The surface covered by this antibody Fv joins the side of a helix to neighbouring strands and loops, and it mixes exposed hydrophobic side chains with polar and charged ones. It belongs to the UPF0102 protein Greene101449_662 from Candidatus Peregrinibacteria. All structures and outcomes here were computed, and none has been confirmed by experiment.

Target sequence: MADHLITGRNGEDVAMRYLLTSGYGLLGRNVRIARDELDLIVYDPVDGVIVFVEVKSRTINDPDFTPLLNFTDDKRACVARAAQRWIADQEKEWGWRIDLVLVAEGKVIDHLKDVNN

Starting design: VH: EVQLLESGGGVVQPGGSLRLSCAASGFTGRVLSENWVRQAPGRGLEWVSAINVIGGSTYYADSVKGRFTISRDNSKNTLYLQMNSLRAEDTAVYYCAKKGMYEDEDGDYTVEWYWGQGTLVTVSS VL: DIVMTQSPLSLPVTPGEPASISCRSSQSSSPLRFEQFADWYLQKPGQSPQLLIYLTSYRASGVPDRFSGSGSGTDFTLKISRVEAEDVGVYYCMQNTEFPYTFGQGTRLEIK

Folding the sequences together gives this model.
Amino acid sequence: MADHLITGRNGEDVAMRYLLTSGYGLLGRNVRIARDELDLIVYDPVDGVIVFVEVKSRTINDPDFTPLLNFTDDKRACVARAAQRWIADQEKEWGWRIDLVLVAEGKVIDHLKDVNN
Amino acid sequence: EVQLLESGGGVVQPGGSLRLSCAASGFTGRVLSENWVRQAPGRGLEWVSAINVIGGSTYYADSVKGRFTISRDNSKNTLYLQMNSLRAEDTAVYYCAKKGMYEDEDGDYTVEWYWGQGTLVTVSS
Amino acid sequence: DIVMTQSPLSLPVTPGEPASISCRSSQSSSPLRFEQFADWYLQKPGQSPQLLIYLTSYRASGVPDRFSGSGSGTDFTLKISRVEAEDVGVYYCMQNTEFPYTFGQGTRLEIK
């Protein structure tokens, strides 16, 4: 069903709404580039950069959870590779970063910026 | 409760100037942008100008660029629109409109747009 | 500038019946291809505009669930499942994806 596209139930829709209401502009959702997929692509008008957002949805039943522990080196490399290809297709070379947004229980519980370092 | 109160409207000759003010109170969330929107008599809505709270960037409709200046005084929580070189086509009710974001009871971020009651500007010879 | 085009411009409705208003945005000239969203506003007679729908499909606080919004690409729709007498006024769509923000021409909803 297209429930997540209309009702805002899935974690990516929650993250998208958070980013848009925070002043970001939406450039793409679930963009596939070769074997890689970019969850959300947004523009940060404050920093003037493209932001590739990885969304992680889960239940808050692990108080020791941190978003960076679940963003593996392999996943980071996949996202960075896809980001570079997406940037190469644009009319000019934009600055960019990768952010992680954690969603639990229907809300954003953490937003980690610039996790590609 | 949120309140927006516009003032400074009136009758002015073409080529004249007016300064509109919008005093705000009662915000509990984060204000993202502050806007002026006008409505000529019997006509639809036209966006005029905005200022982003973060960074202070200002934006104008082409019809007013170079003549109008938006600004704010953070200490008084007041938005201004300086209108110079006024023309007959600037005759309108001018609304102050502010976009805010807050966290609701469920922890979701929501958008609210607050509008003032408007102040009338009449440009006539 | 993105032009917002509403249809119809006049909408007489019998109370209790559904109503539908369409809005279409023109193409952006921005070097970034932002996804387009529409807000919907109602201006009741003698009042300031009030937000009904933001980001195409989300109801603003306090707006009855008989109002719904949808859209994809550049085509947007506001629906009222059952029109009530208090719904009379002029409905505007608006894009605030890029400056200058722009409104549609307005749709006057009236009870016939």

Residues are numbered sequentially along each chain, without an antibody numbering scheme. Binder residues carry VH or VL, and those without a prefix belong to the target.

In the starting model, VL P31, VL L32 and VL F34 of CDR-L1 covered a patch formed by G25, L27, Y43, I50 and W94. VL E35 paired its backbone with that of L26, while VL F37 and VL L55 rested on L20. CDR-H3 followed the helix past R17, Y18 and T21.

Round 1 tried VL F37M, which ranked about level with the starting design. The phenylalanine had rested against L20 and L26, whereas methionine only grazed them. Close packing by a ring was apparently dispensable here, but the mutation brought no gain and was not kept.

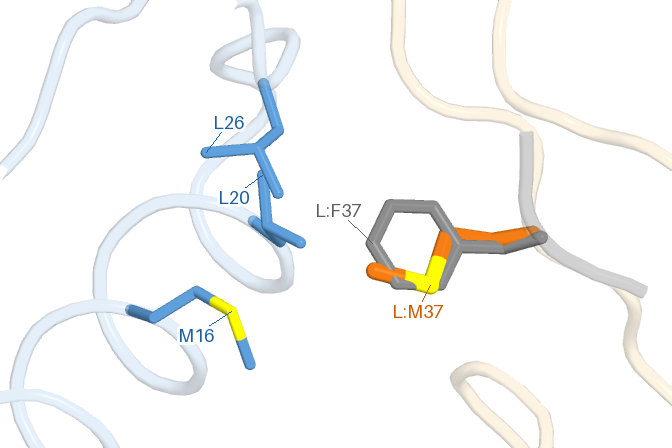
VL F37M beside M16, L20 and L26, with the old side chain in gray, the new one in orange and target residues in blue. The close-ups each come from a single predicted structure, whose polar contacts are dashed; a bond that most other predictions lack is treated as absent in the text.

In round 2, VL L32N ranked far worse. Leucine had nestled among L27, Y43, I50 and W94, and with asparagine the binder could not be placed reliably. The two side chains are similar in size, so the likely problem was polarity: an amide is costly to strip of water when its new neighbours are mostly hydrocarbon. Leucine stayed.

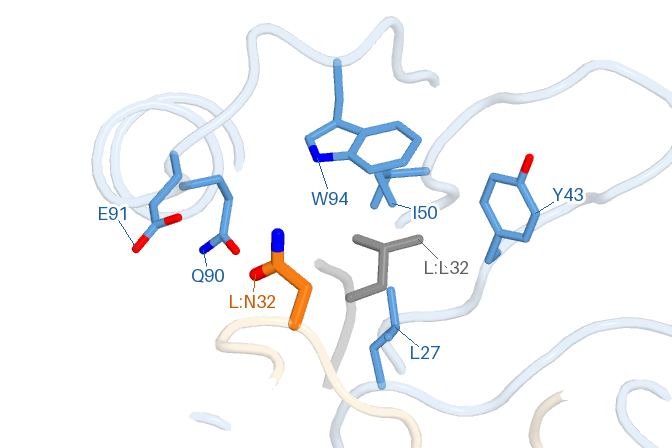
VL L32N with L27, Y43, I50 and W94 around it.

Round 3 introduced VH I54E in CDR-H2, which ranked better and gave a new best design so far. Both isoleucine and glutamate lay against V46. Glutamate can pack through its methylene groups while leaving its charge in water, but the unchanged contact does not explain the gain.

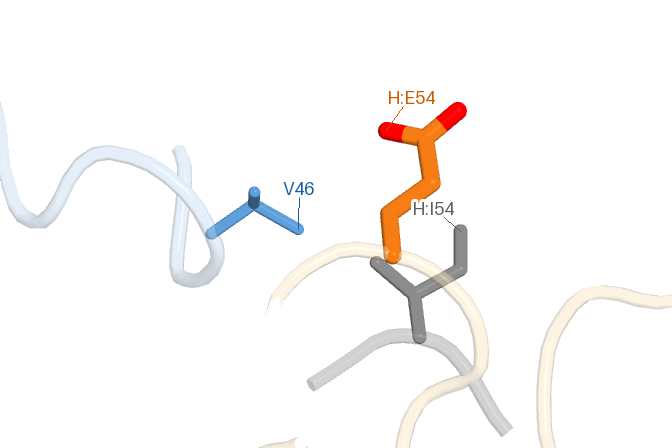
VH I54E next to V46.

Round 4 combined VH Y109I, VL E35L and VL F37L, and the result ranked worse than the best design so far. VH I109 gave up the tyrosine's packing on Y18 and merely brushed V14 and R17. VL L35 kept the backbone hydrogen bond to L26 and lay along L26, L27 and G28, but could not form the salt bridge to R29. VL L37 scarcely reached L20 and L26. Any of these losses could have mattered, and the set was discarded.

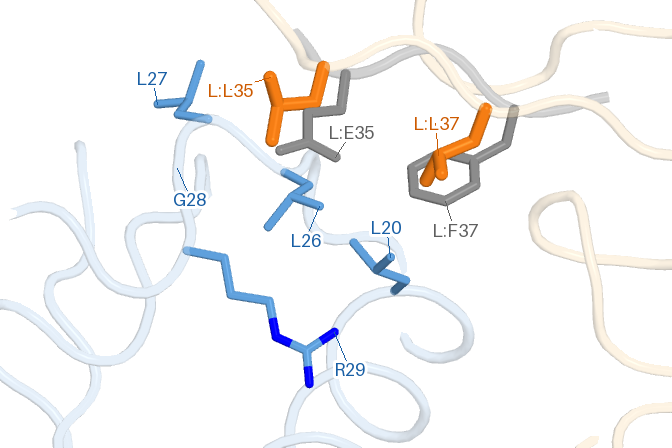
VL E35L and VL F37L near L20, L26, L27, G28 and R29.

With VL P31K and VL L32H, round 5 ranked far worse and was dropped. Proline had leaned on W94 beside the leucine, and the mutant had no dependable predicted pose. As in round 2, polar side chains seemed poorly suited to this patch, although the two mutations cannot be judged separately.

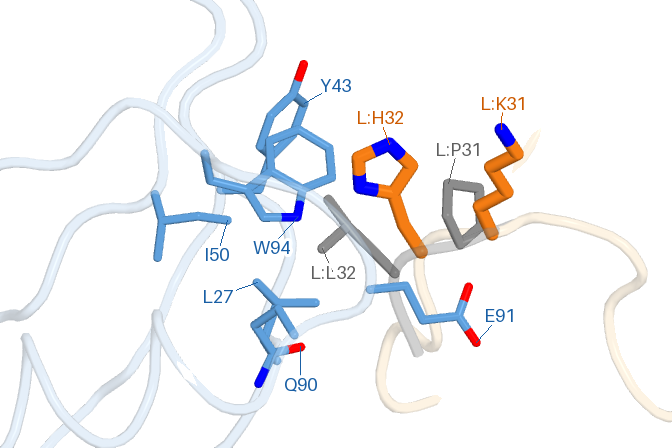
VL P31K and VL L32H near L27, Y43, I50 and W94.

Round 6 tested VH R30A in CDR-H1 and left the ranking essentially unchanged. Arginine had only skimmed S22, and alanine made no lasting contact, so this peripheral position probably contributed little. The arginine was retained.

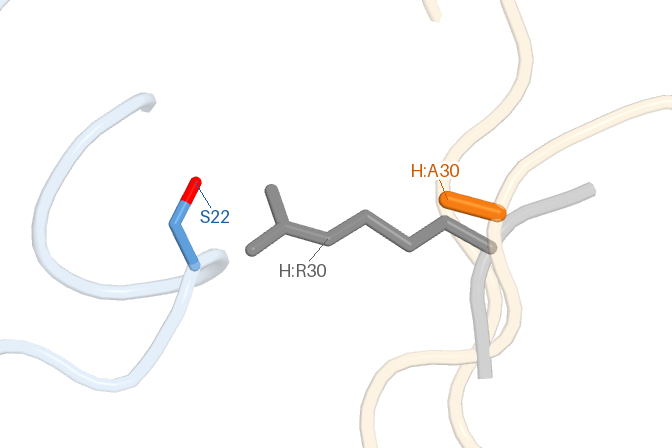
VH R30A beside S22.

In round 7, VH Y109F together with VL L55G ranked far worse, and neither was kept. VH F109 still lay against Y18 and also reached V108, while glycine in CDR-L2 removed the leucine's contact with L20. That missing side chain, perhaps along with a more flexible backbone, is the more visible explanation, but the loss of the tyrosine hydroxyl may also have counted.

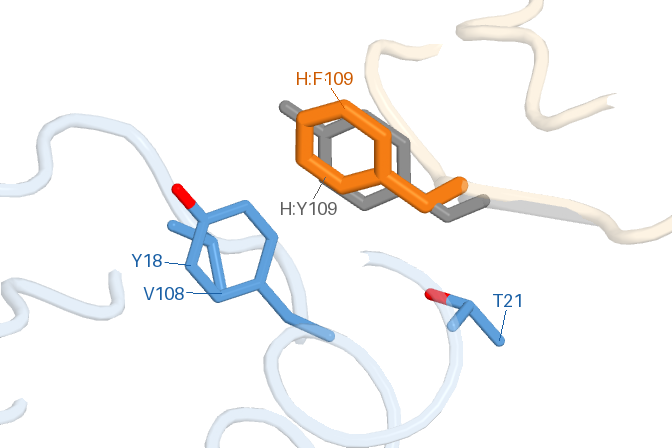
VH Y109F with Y18, T21 and V108.

Round 8 paired VL F34H with the framework mutation VL Y54V, and the pair ranked worse. VL F34 had covered G25, L27 and Y43, and VL Y54 had rested on T21; neither replacement held a steady contact. The binder shifted, so that VL L32 left I50 and W94 and VL E35 lost its backbone bond to L26. New salt bridges from VH E54 to K113 and from VH E103 to K107, plus packing of VH M101 on Y18, evidently did not compensate. Both aromatic residues stayed.

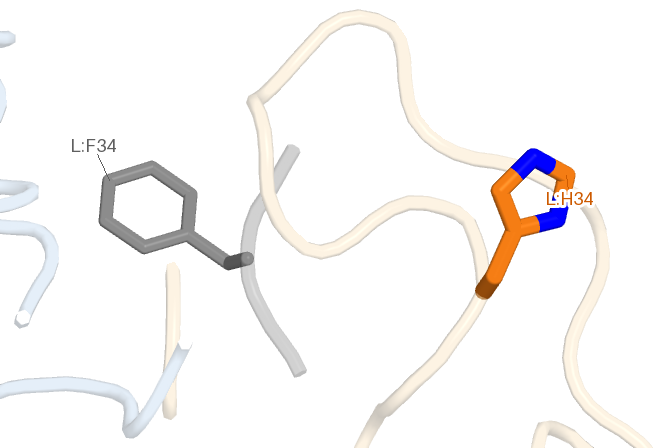
VL F34H, with the old binder laid onto the new pose and no target residue near enough to draw.

VH N52R, in round 9, ranked about the same as the best design so far. Asparagine had made no consistent contact from CDR-H2, and the longer arginine reached P45 in a target loop. An added contact need not improve a design, and this one was not carried forward.

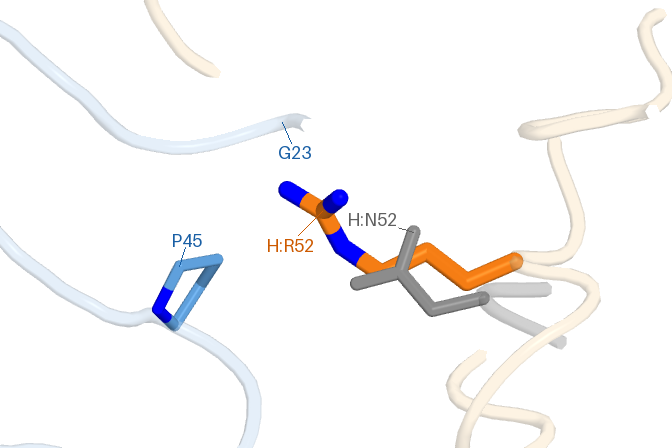
VH N52R near G23 and P45.

Round 10 brought VH M101Q and VL F37Y, which ranked better and were both adopted. Methionine had simply rested on T21. Glutamine packed against T21 and S22 and formed hydrogen bonds with both, as well as with the backbone of Y18. Its amide can both donate and accept, which plausibly suits this hydroxyl-bearing end of the helix. Nearby, VH D108 settled against R17, and VH Y109 gained packing on T21 and a hydrogen bond to the backbone of V108. VL Y37 kept L20 but lost L26. The contacts point toward the glutamine, though it was not tested alone.

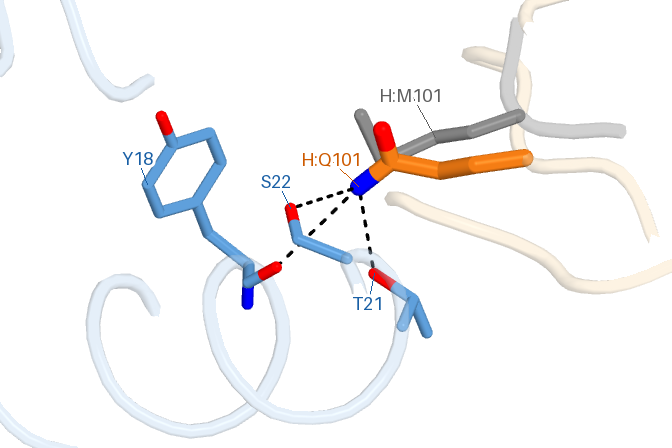
VH M101Q beside Y18, T21 and S22.

Round 11 made VH Y109W and VH T110N and restored the original light chain through VL Y37F. This ranked better and became the best design so far. VH W109 kept the packing on Y18 and the bond from its own backbone to R17, but gave up the tyrosine's contacts with T21 and V108. Where threonine had only grazed R17 and T21, VH N110 formed a hydrogen bond with R17, an amide oxygen being a natural partner for arginine. VL F37 regained L26. The gain belongs to the combination.

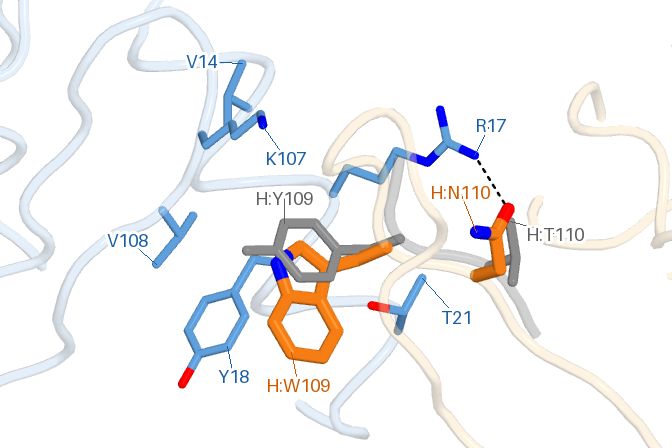
VH Y109W and VH T110N with R17, Y18, T21 and V108.

In round 12, the combination of VH Q101L, VH N110S and VL L32Y ranked far worse and was rejected. VH L101 could not make glutamine's hydrogen bonds, and the shorter VH S110 lost R17. VL Y32 bonded to Y43 and lay against Y43 and W94, but no longer met L27 or I50, perhaps because the ring fitted the hollow poorly. The binder also moved, separating VH E54 from V46 and VL P31 from W94. Salt bridges appeared from VH E103 to K107 and from VL E35 to R29 without rescuing the design.

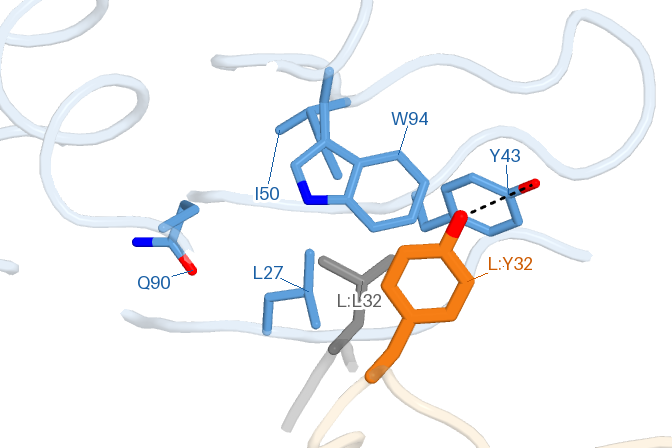
VL L32Y among L27, Y43, I50, Q90 and W94.

Round 13 tried VH R30G, VH D106G and VL L32V, which together ranked worse and were set aside. The two VH residues had made only glancing contacts, although glycines can loosen a loop. VL V32 kept L27 and W94 but fell short of Y43 and I50, while VH W109 picked up T21. With the earlier variants, this suggests that VL position 32 needs leucine's reach and shape as well as its hydrophobicity.

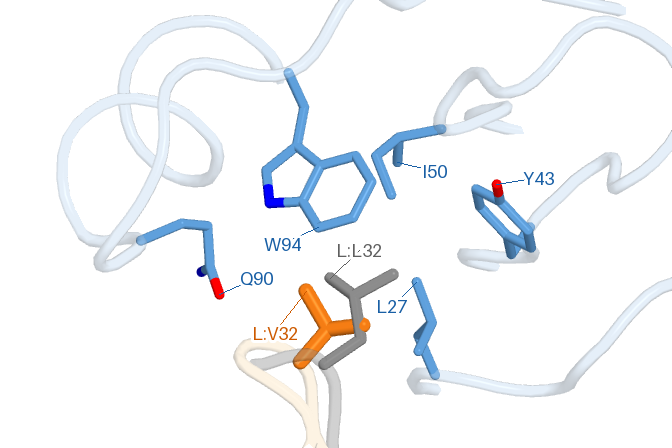
VL L32V among L27, Y43, I50, Q90 and W94.

VH Q101E and VL Y58F followed in round 14 and ranked worse. Glutamate lost the hydrogen bonds to Y18, T21 and S22 and only brushed S22. It resembles glutamine in shape, but it is charged and cannot donate to a backbone carbonyl, which may explain the difference. VL F58 stayed against R17 and added I6 and G8. Elsewhere, VH D108 lost its packing on R17, VL Y54 packed on T21, and salt bridges formed to K113 and R29. Neither mutation was isolated, and neither was kept.

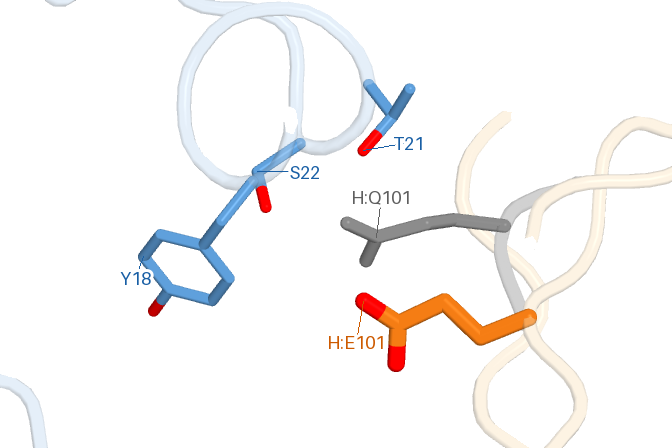
VH Q101E beside Y18, T21 and S22.

Round 15 combined VH N110S, VL F37I and VL L55G, and it too ranked worse. Serine again lost the bond to R17, both VL positions let go of L20, and VH Q101 lost its bond to the backbone of Y18. Polar and hydrophobic contacts disappeared together, so the cost cannot be assigned to either. The best design so far stood.

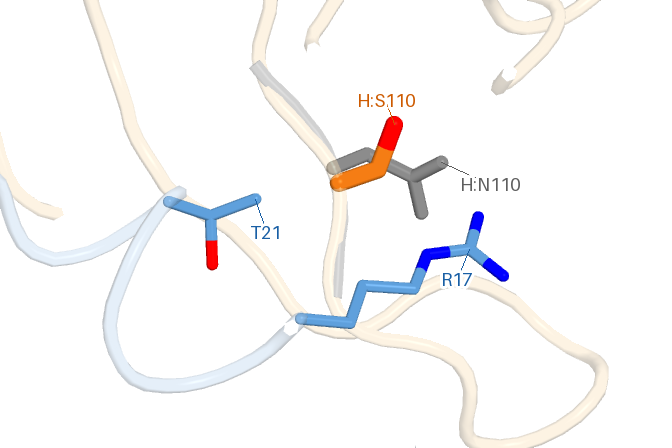
VH N110S near R17 and T21.

In round 16, VH V111I with VL F34L ranked on a par with the best design so far and was not adopted. VH I111 rested on T21 as valine had, and VL L34 held G25 and L27 while losing Y43. Both positions appeared to tolerate a conservative hydrophobic exchange.

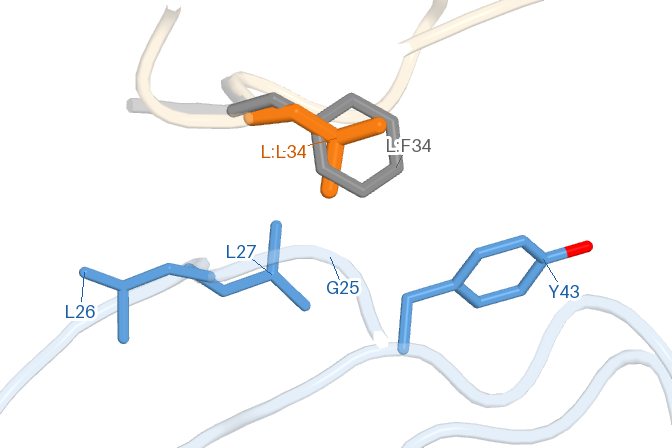
VL F34L with G25, L26, L27 and Y43.

The best design overall came from round 11. It carried VH I54E, VH M101Q, VH Y109W and VH T110N with the starting VL, ranked far better than the start, and had a confidently predicted interface.

Final design: VH: EVQLLESGGGVVQPGGSLRLSCAASGFTGRVLSENWVRQAPGRGLEWVSAINVEGGSTYYADSVKGRFTISRDNSKNTLYLQMNSLRAEDTAVYYCAKKGQYEDEDGDWNVEWYWGQGTLVTVSS VL: DIVMTQSPLSLPVTPGEPASISCRSSQSSSPLRFEQFADWYLQKPGQSPQLLIYLTSYRASGVPDRFSGSGSGTDFTLKISRVEAEDVGVYYCMQNTEFPYTFGQGTRLEIK

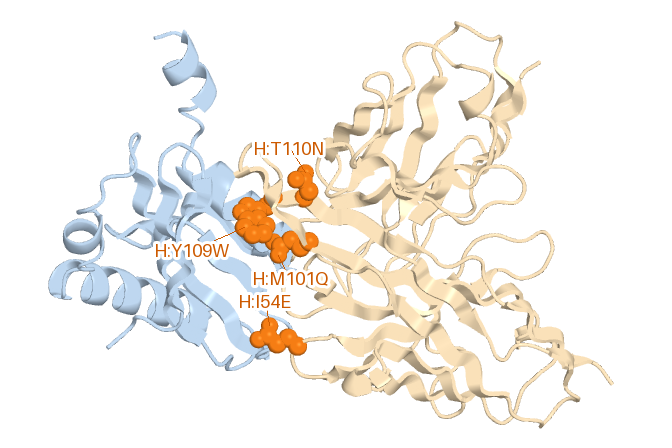
The whole final complex, with the target in pale blue, the binder in pale orange and side chains that differ from the start as orange spheres.

For this target, the predictions favor a hydrophobic anchor from VL combined with hydrogen bonds from VH. The anchor is leucine at VL 32, set among L27, Y43, I50 and W94 and flanked by VL P31 and a hydrophobic residue at VL 34. The backbone of VL 35 pairs with L26, while VL L55 and VL F37 cover L20, with some latitude at VL 37. Along the helix, the favored combination has glutamine at VH 101 for Y18, T21 and S22, an aromatic ring at VH 109 for Y18, asparagine at VH 110 for R17, and valine or isoleucine at VH 111 for T21. Glutamate is preferred to isoleucine at VH 54, for reasons the contacts leave open.

The predictions argue most directly against a polar residue at VL 32. On the evidence of combined mutations, they also disfavor resizing that leucine, placing glycine at VL 55, replacing the amides at VH 101 and VH 110, and trading central contacts for outlying salt bridges.